# A minibinder interface on a GNAT acetyltransferase

The binder covered a surface formed mainly by neighbouring helices and the edge of a sheet in a GNAT superfamily N-acetyltransferase from Actinomycetes. This surface combined a hydrophobic patch with several acidic side chains. The binder was a 67-residue miniprotein with an amino-terminal loop leading into its helices.

Target sequence: MSLRIVRARPEDAFIVAALSLQFAIAVDGSREDGYLDRAAEHWVRHRGQLPTWFAERDGAHAGYLQASLSPTTTWPGVADGSRGQLWIHSMFVASDHRRAGVGSALLSACEIWANEAGIGVIRLRCEAGAEQFYDAAGYASAREVREKRLRPLR

Starting binder sequence: MLDLTKYDLNDAKFRKEQFEYFESLIKKGSKLLLHLFFLHLKKVAKKQKTKPAEEFFEEIKKIYDKN

Predicted starting complex, target first:
Amino acid sequence: MSLRIVRARPEDAFIVAALSLQFAIAVDGSREDGYLDRAAEHWVRHRGQLPTWFAERDGAHAGYLQASLSPTTTWPGVADGSRGQLWIHSMFVASDHRRAGVGSALLSACEIWANEAGIGVIRLRCEAGAEQFYDAAGYASAREVREKRLRPLR
Amino acid sequence: MLDLTKYDLNDAKFRKEQFEYFESLIKKGSKLLLHLFFLHLKKVAKKQKTKPAEEFFEEIKKIYDKN
């Protein structure tokens, strides 16, 4: 079985949109008429701030990882990228591809890219049941994060 | 609904769904999305390298070149 991780390029926009839809369905059953159009266009417009990887396995798109990249600020004596952060907001592996290393491969590709880009920190909200996966990958609890919700969720 | 997480241009139902979506982008006048979807189909057809996939992509290309 072959597994390949691809960093998404503009011509992959519909793959990204399709995987985003599959993720939304898996999370809470969310659907929308015309979602592929909207998601592909949104991603292409913002892809510089939405680095995305997808997995190809056995002739299918087996999963994806998408993150948000914050613009860097400057600080005396600190390299520009080291103050930026990458927030992983989507990690999805299709059910028939689980327990085959797809999630680890996606995460590794993201980390390699982030390191080469000089990004100083990767953050995520850990879903229930994924704690051991992220612990093994070296992710620690960041208890000092604070949140204030300004709008109700839809 | 079109499922782009799978790509089998040897399947007639899949080709029909792809073609219908392609036409919808033309009707909407969505030039950016039409271009991106064309590139997507080009990539999938190249990966499959079968006669049905090649013939399908050639038909898509003829229509694309007119729009």

All structures and binding effects described here were computed, and none was measured. Each variant was built from the best design available at that point, called the reference, and compared with it. Changes were carried forward only when they improved on the reference.

## The binder's first helix and amino-terminal loop

The first variant combined Y21D and L32F. Binder Y21 had rested against target F14 and hydrogen-bonded to target D37, while binder L32 only grazed target V44. The changes left the design a much weaker predicted binder. No reliable bound arrangement emerged. Aspartate would remove a ring from beside F14 and bring a negative charge near D37, a plausible penalty, although L32F may also have contributed.

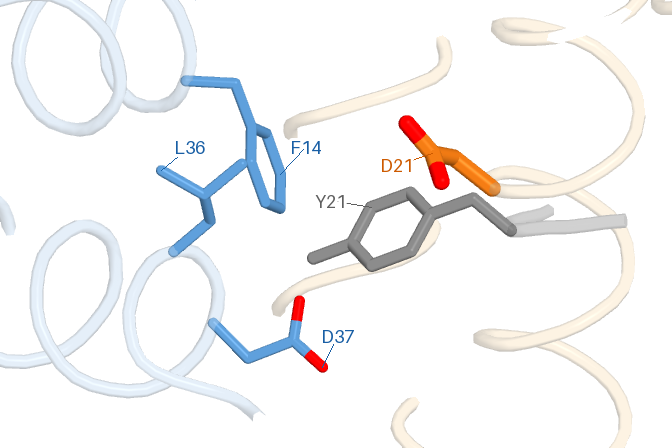
Y21D beside target F14, L36 and D37, with the old side chain gray, the new one orange and target residues blue. In every panel, a dashed line is a polar contact in that particular model; a bond that most other predictions lack is treated as absent in the text.

L2F and Y7F altered the binder's loop, where L2 brushed target L36 and Y7 lay across target G59, A60 and H61. This variant was predicted to associate about as readily as the reference. Binder F2 remained peripheral, F7 kept the contact with H61, and binder D3 gained a hydrogen bond to target Q22. The tyrosine hydroxyl appeared dispensable in this setting.

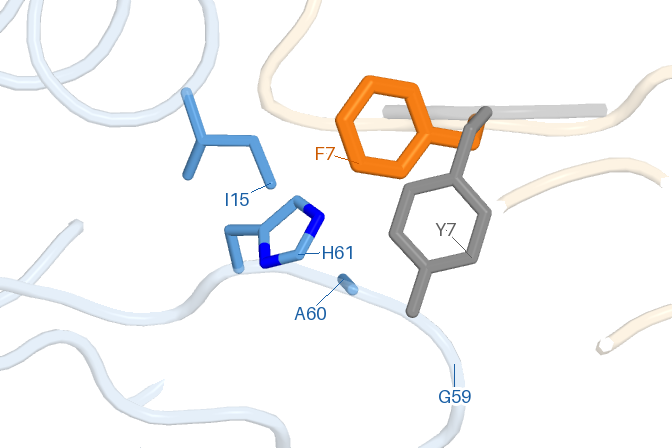
Y7F with target I15, G59, A60 and H61.

L25I was paired with V44Q. Binder L25 had made slight contact with target F14 and D37, and binder V44 had no persistent partner. Predicted binding rose, and this variant became the reference. Binder I25 sat much as leucine had, whereas Q44 reached the fringe of target I15 and H61, and binder Y21 gained contact with target L36. Glutamine's greater reach may have helped, but the changes were not separated.

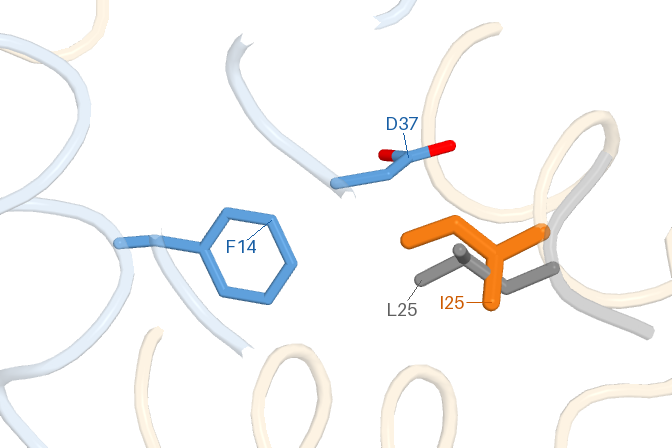
L25I with target F14 and D37.

Y7L and Q44V replaced the binder tyrosine lying against target G59 and H61 and the glutamine that skimmed target I15 and H61. The substitutions sharply reduced predicted affinity. Binder L7 retained H61 but not G59, and V44 again had no lasting contact. Since phenylalanine had been tolerated at position 7, loss of the ring, loss of glutamine's reach, or both could have been responsible.

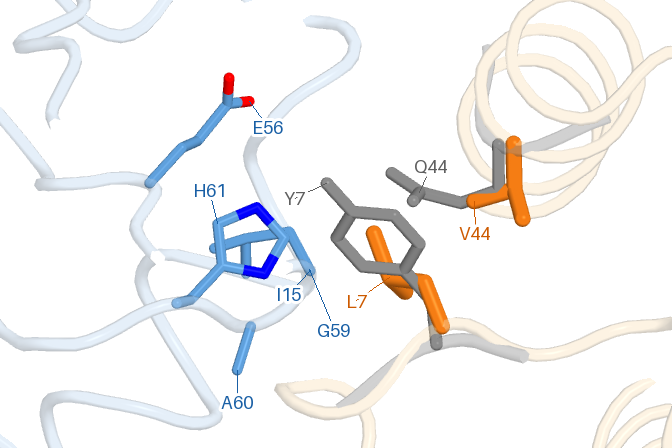
Y7L and Q44V with target I15, E56, G59, A60 and H61.

## The target's helical face

K28T and L33E changed two binder residues that met target D37, the lysine through a salt bridge and the leucine through close packing. Relative to the reference, they were predicted to strongly disfavor complex formation. The binder had no dependable placement on the target. Together the changes removed a positive charge and added a negative one near target D37 and E41, making electrostatic mismatch a likely cause.

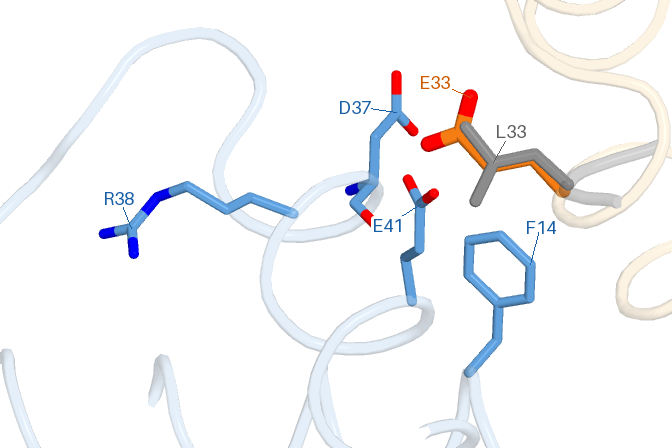
L33E, laid onto the earlier design's pose, with target F14, D37, R38 and E41.

L33V and F37L shrank two hydrophobic binder residues, which had leaned on target D37 and F14, respectively. In the modelled complex, this was an affinity-reducing pair. Binder V33 nevertheless contacted target F14, D37 and E41, and L37 still met F14, so the contacts offered no clear explanation. Smaller side chains may have filled the space less well, and β-branched valine is generally less suited to a helix.

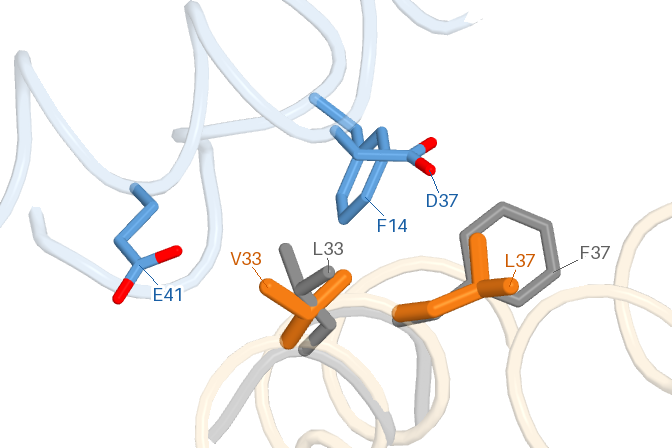
L33V and F37L with target F14, D37 and E41.

I25L restored leucine where binder I25 lightly touched target F14 and D37, and the accompanying H35F replaced a histidine with no regular target contact. The changes left an about equally good predicted binder. Binder L25 kept the same light contacts, and F35 did not engage the target. This tolerance suggested, without proving it, that V44Q had mattered more than L25I in the earlier gain.

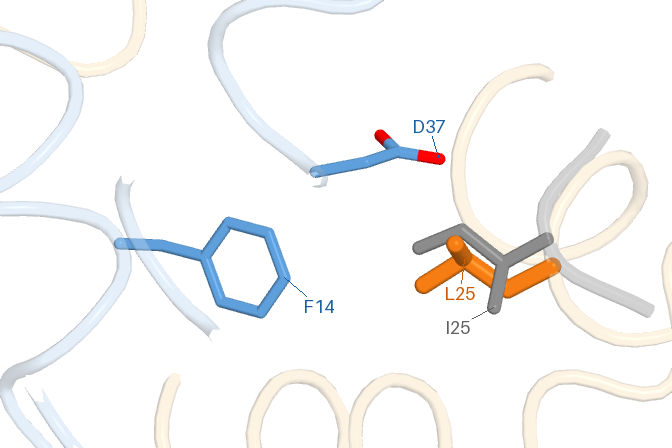
I25L with target F14 and D37.

L36A and L39V shortened two leucines in the binder's second helix. Binder L36 had fitted against target F14 and V44, and L39 against target E11. The variant was predicted to associate far less readily than the reference. Its position on the target could not be established with confidence. Alanine probably left the space between F14 and V44 unfilled, though a cost from valine could not be excluded.

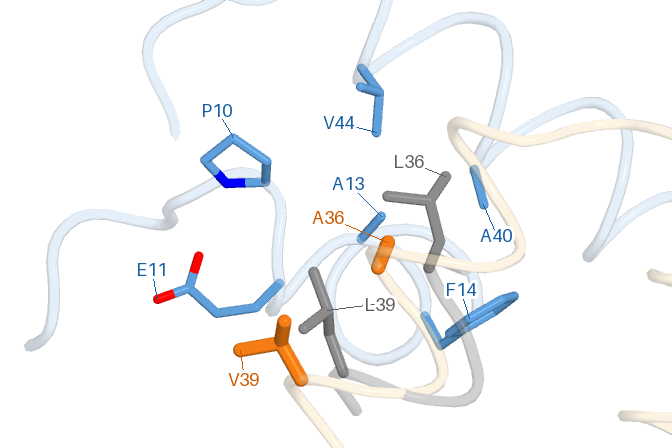
L36A and L39V with target P10, E11, A13, F14, A40 and V44.

## The sheet edge and adjoining helices

Y21H was combined with K47R. Binder Y21 contacted target F14 and L36 and hydrogen-bonded to D37, while binder K47 formed a salt bridge with target E56 but lay near the positively charged target R4. Predicted binding increased, and both changes entered the reference.

Binder H21 preserved the F14 contact and the bond to D37. Binder R47 kept the salt bridge, added a hydrogen bond to the backbone of target G59 and was no longer close to R4. Arginine's longer, branched donor group may have suited this edge, although histidine could have shared the credit. The gain came despite the loss of backbone hydrogen bonding between binder T5 and target H61.

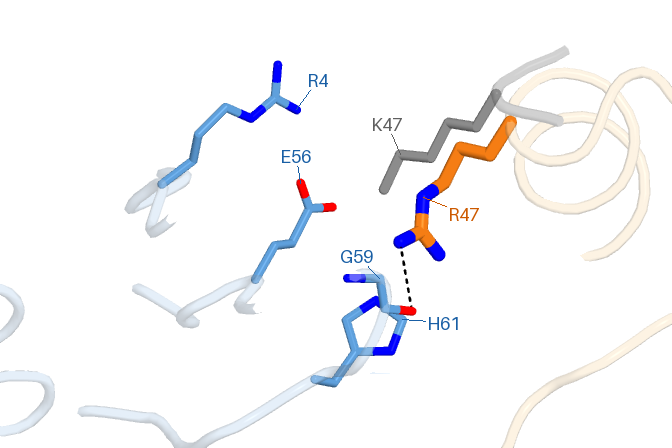
K47R with target R4, E56, G59 and H61.

I25V and L39F altered a binder isoleucine at the margin of target F14 and D37 and a leucine set against target E11. These substitutions reduced predicted affinity. Binder V25 grazed only D37, while F39 maintained contact with E11. So small a shift did not explain the result, though valine may have been too short or the ring poorly suited to an acidic neighbour.

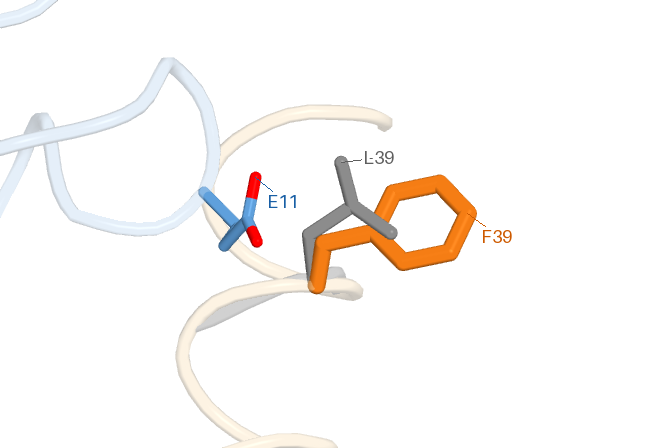
L39F with target E11.

D3T and H40Y came next. Binder D3 had just reached target Q22, and binder H40 lay against target F14 and I15. The pair seemed to leave predicted complex formation essentially unaffected, and was not retained. Binder T3 had no sustained contact, while Y40 met the same residues as histidine. Either ring apparently served to cover this part of the hydrophobic patch.

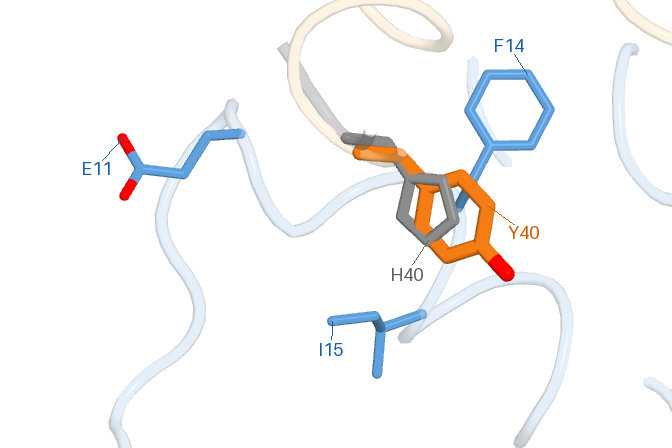
H40Y with target E11, F14 and I15.

T5V was made together with K49G. Binder T5 had only light contact with target Q22, A60 and H61, and K49 sat in a binder loop without a steady target partner. This was an affinity-enhancing combination in the model, and it became the reference.

Binder V5 nestled against H61 and restored backbone hydrogen bonding to it. Valine favors an extended backbone, which may have helped align the loop with the target strand. Binder G49 made no lasting contact, but could have eased a turn. Elsewhere, binder I25 settled against target D37, while binder R47 lost its salt bridge and kept its bond to target G59.

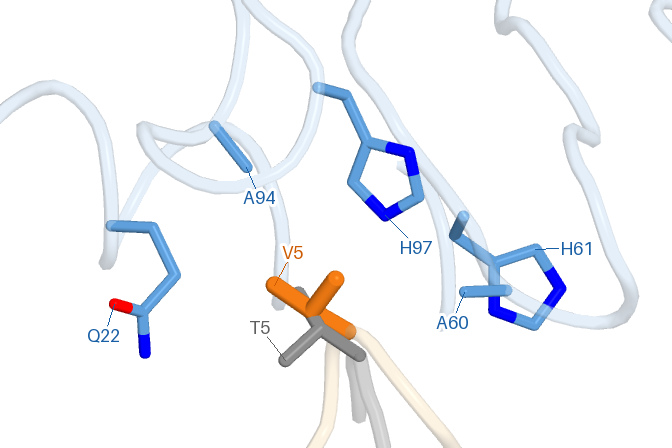
T5V with target Q22, A60, H61, A94 and H97.

## The binder's second helix and its neighbours

L36F and R47E changed the binder leucine seated among target P10, F14 and V44 and the arginine bonded to the backbone of target G59. They left the design a far weaker predicted binder. Binder F36 retained P10 and V44 but lost F14, and E47 lay near the like charge of target E56. Poor fit of the ring and charge repulsion were both plausible causes.

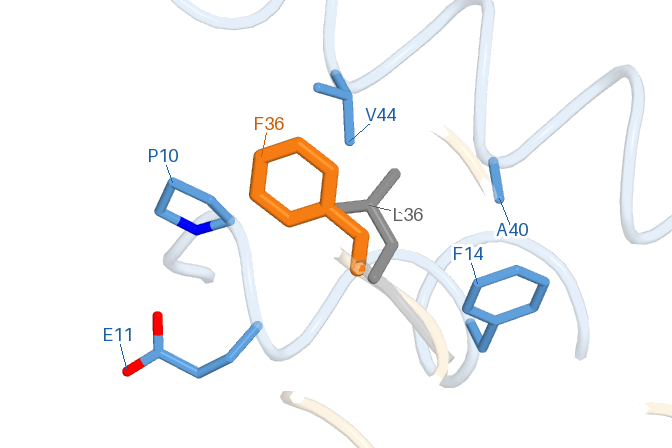
L36F with target P10, E11, F14, A40 and V44.

L36M and R47A replaced the same binder residues, again affecting the contacts with target P10, F14 and V44 and the bond to G59. The variant was predicted to associate much less readily than the reference. Binder M36 retained only V44, and A47 had no consistent partner. Flexible methionine apparently did not reproduce leucine's branched shape, and alanine offered no side-chain hydrogen bond donor.

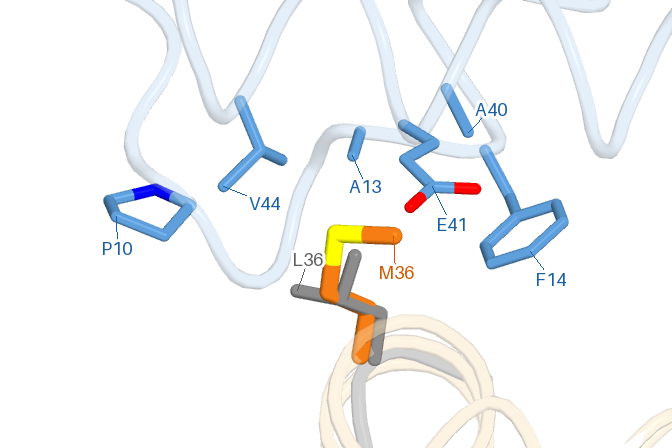
L36M with target P10, A13, F14, A40, E41 and V44.

V5T and R47S affected the binder's attachments to the sheet edge, where V5 paired with target H61 and R47 bonded to target G59. Predicted binding fell, though less steeply than in the two preceding variants. Binder T5 kept a backbone bond to H61, but its side chain now met target A18, L19 and Q22. Binder S47 made no stable contact, probably because it was too short. Either change could have contributed.

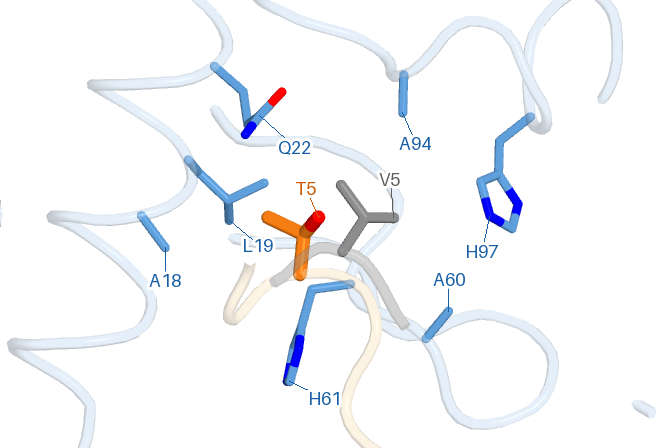
V5T with target A18, L19, Q22, A60, H61, A94 and H97.

K43Y and Q44H replaced adjacent binder residues, of which K43 formed a salt bridge with target D12 and Q44 rested on target I15. The substitutions greatly reduced predicted affinity. Binder Y43 merely brushed target R4, R9 and E56, and H44 only skirted I15 and H61. The rings seemed to exchange a charge pair and a close fit for glancing contacts.

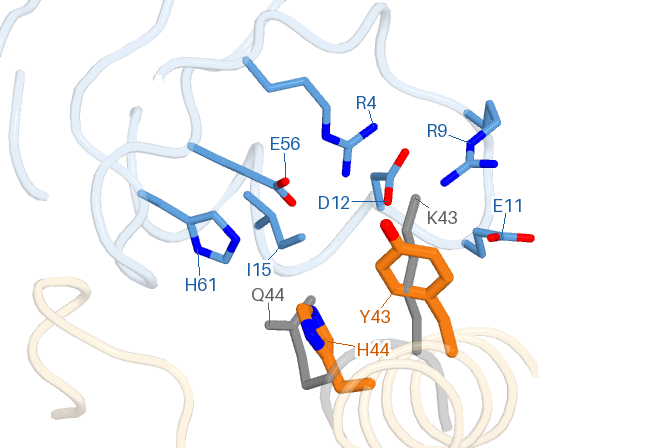
K43Y and Q44H with target R4, R9, E11, D12, I15, E56 and H61.

L36F was then paired with R47Y, replacing the binder leucine against target P10, F14 and V44 and the arginine at target G59. Relative to the reference, the pair was predicted to markedly disfavor complex formation. Binder F36 again lost F14, and Y47 found no regular partner. As tyrosine is uncharged, the repulsion seen with R47E was apparently not required for a large loss.

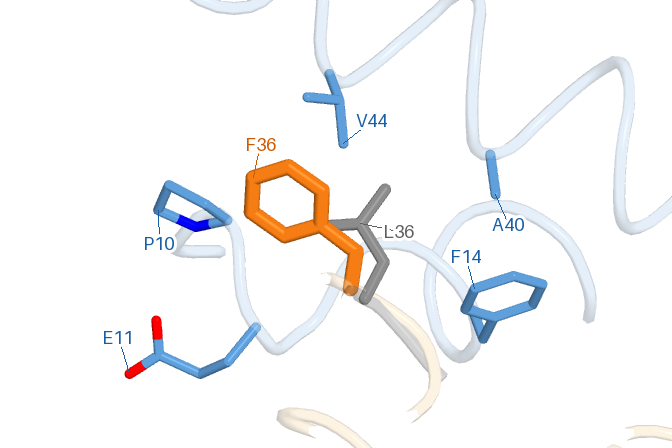
L36F with target P10, E11, F14, A40 and V44.

F37L and R47F altered the binder ring adjoining target F14 and the arginine hydrogen-bonded to target G59. In the modelled complex, this was a strongly affinity-reducing pair. Binder L37 still met F14, and F47 lay against G59 but could not donate a side-chain hydrogen bond. Proximity alone may not have replaced that bond, although F37L had also appeared in an earlier unfavorable pair.

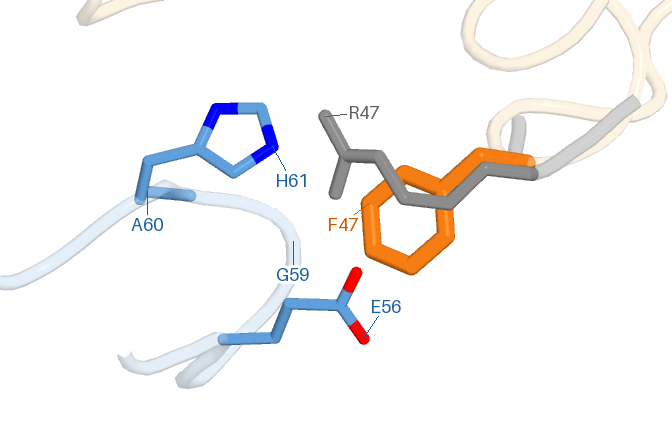
R47F with target E56, G59, A60 and H61.

H21F and F37Y changed two binder rings bordering target F14. Binder H21 also contacted target L36 and hydrogen-bonded to target D37. The changes left a much weaker predicted binder. Binder F21 preserved the nonpolar contacts but lost the hydrogen bond, and Y37 remained against F14. Both tyrosine and histidine had supplied that bond at position 21, so its loss was a likely factor, though the added hydroxyl at position 37 may also have been costly.

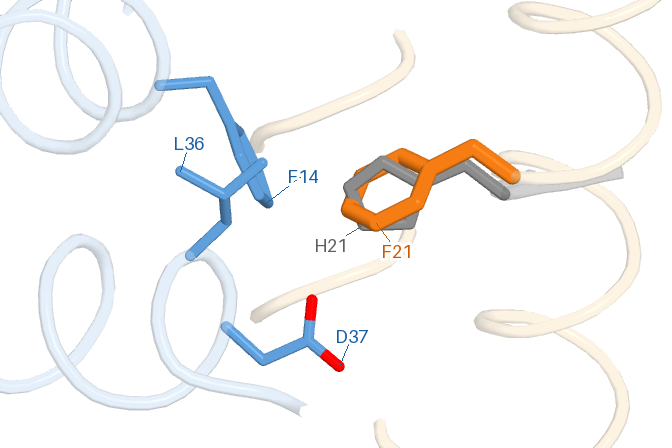
H21F with target F14, L36 and D37.

## The interface as a whole

The best design was the reference established by T5V and K49G, which also carried L25I, V44Q, Y21H and K47R. It was predicted to bind far better than the starting design, with a confidently modelled interface.

Final binder sequence: MLDLVKYDLNDAKFRKEQFEHFESIIKKGSKLLLHLFFLHLKKQAKRQGTKPAEEFFEEIKKIYDKN

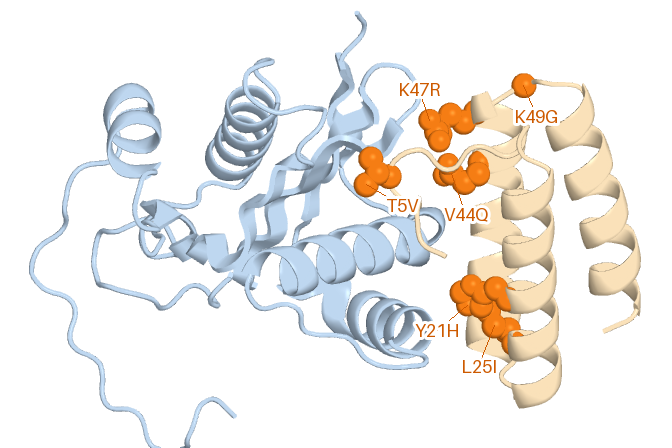
The final complex, with the target pale blue, the binder pale orange and side chains that differ from the start shown as orange spheres.

Because changes were always paired, preferences at single positions remained inferences. The predictions favored a hydrophobic centre around target F14 and I15, covered by leucine at binder position 36, phenylalanine at 37 and histidine or tyrosine at 40, with glutamine at 44 reaching I15. Leucines at binder positions 33 and 39 flanked this centre, and isoleucine or leucine served at 25.

Around it, the predictions favored donors and positive charges: a hydrogen-bonding ring at binder position 21 and lysine at 28 for target D37, lysine at 43 for target D12, and arginine at 47 for the backbone of target G59. The preferred binder loop had valine at position 5, paired with target H61, and an aromatic residue at 7.

The predictions argued against acidic residues at binder positions 21, 33 and 47, against a smaller, bulkier or unbranched replacement for the leucine at 36, and against giving up the polar contacts at 21, 28, 43 and 47, even for side chains that still touched the target.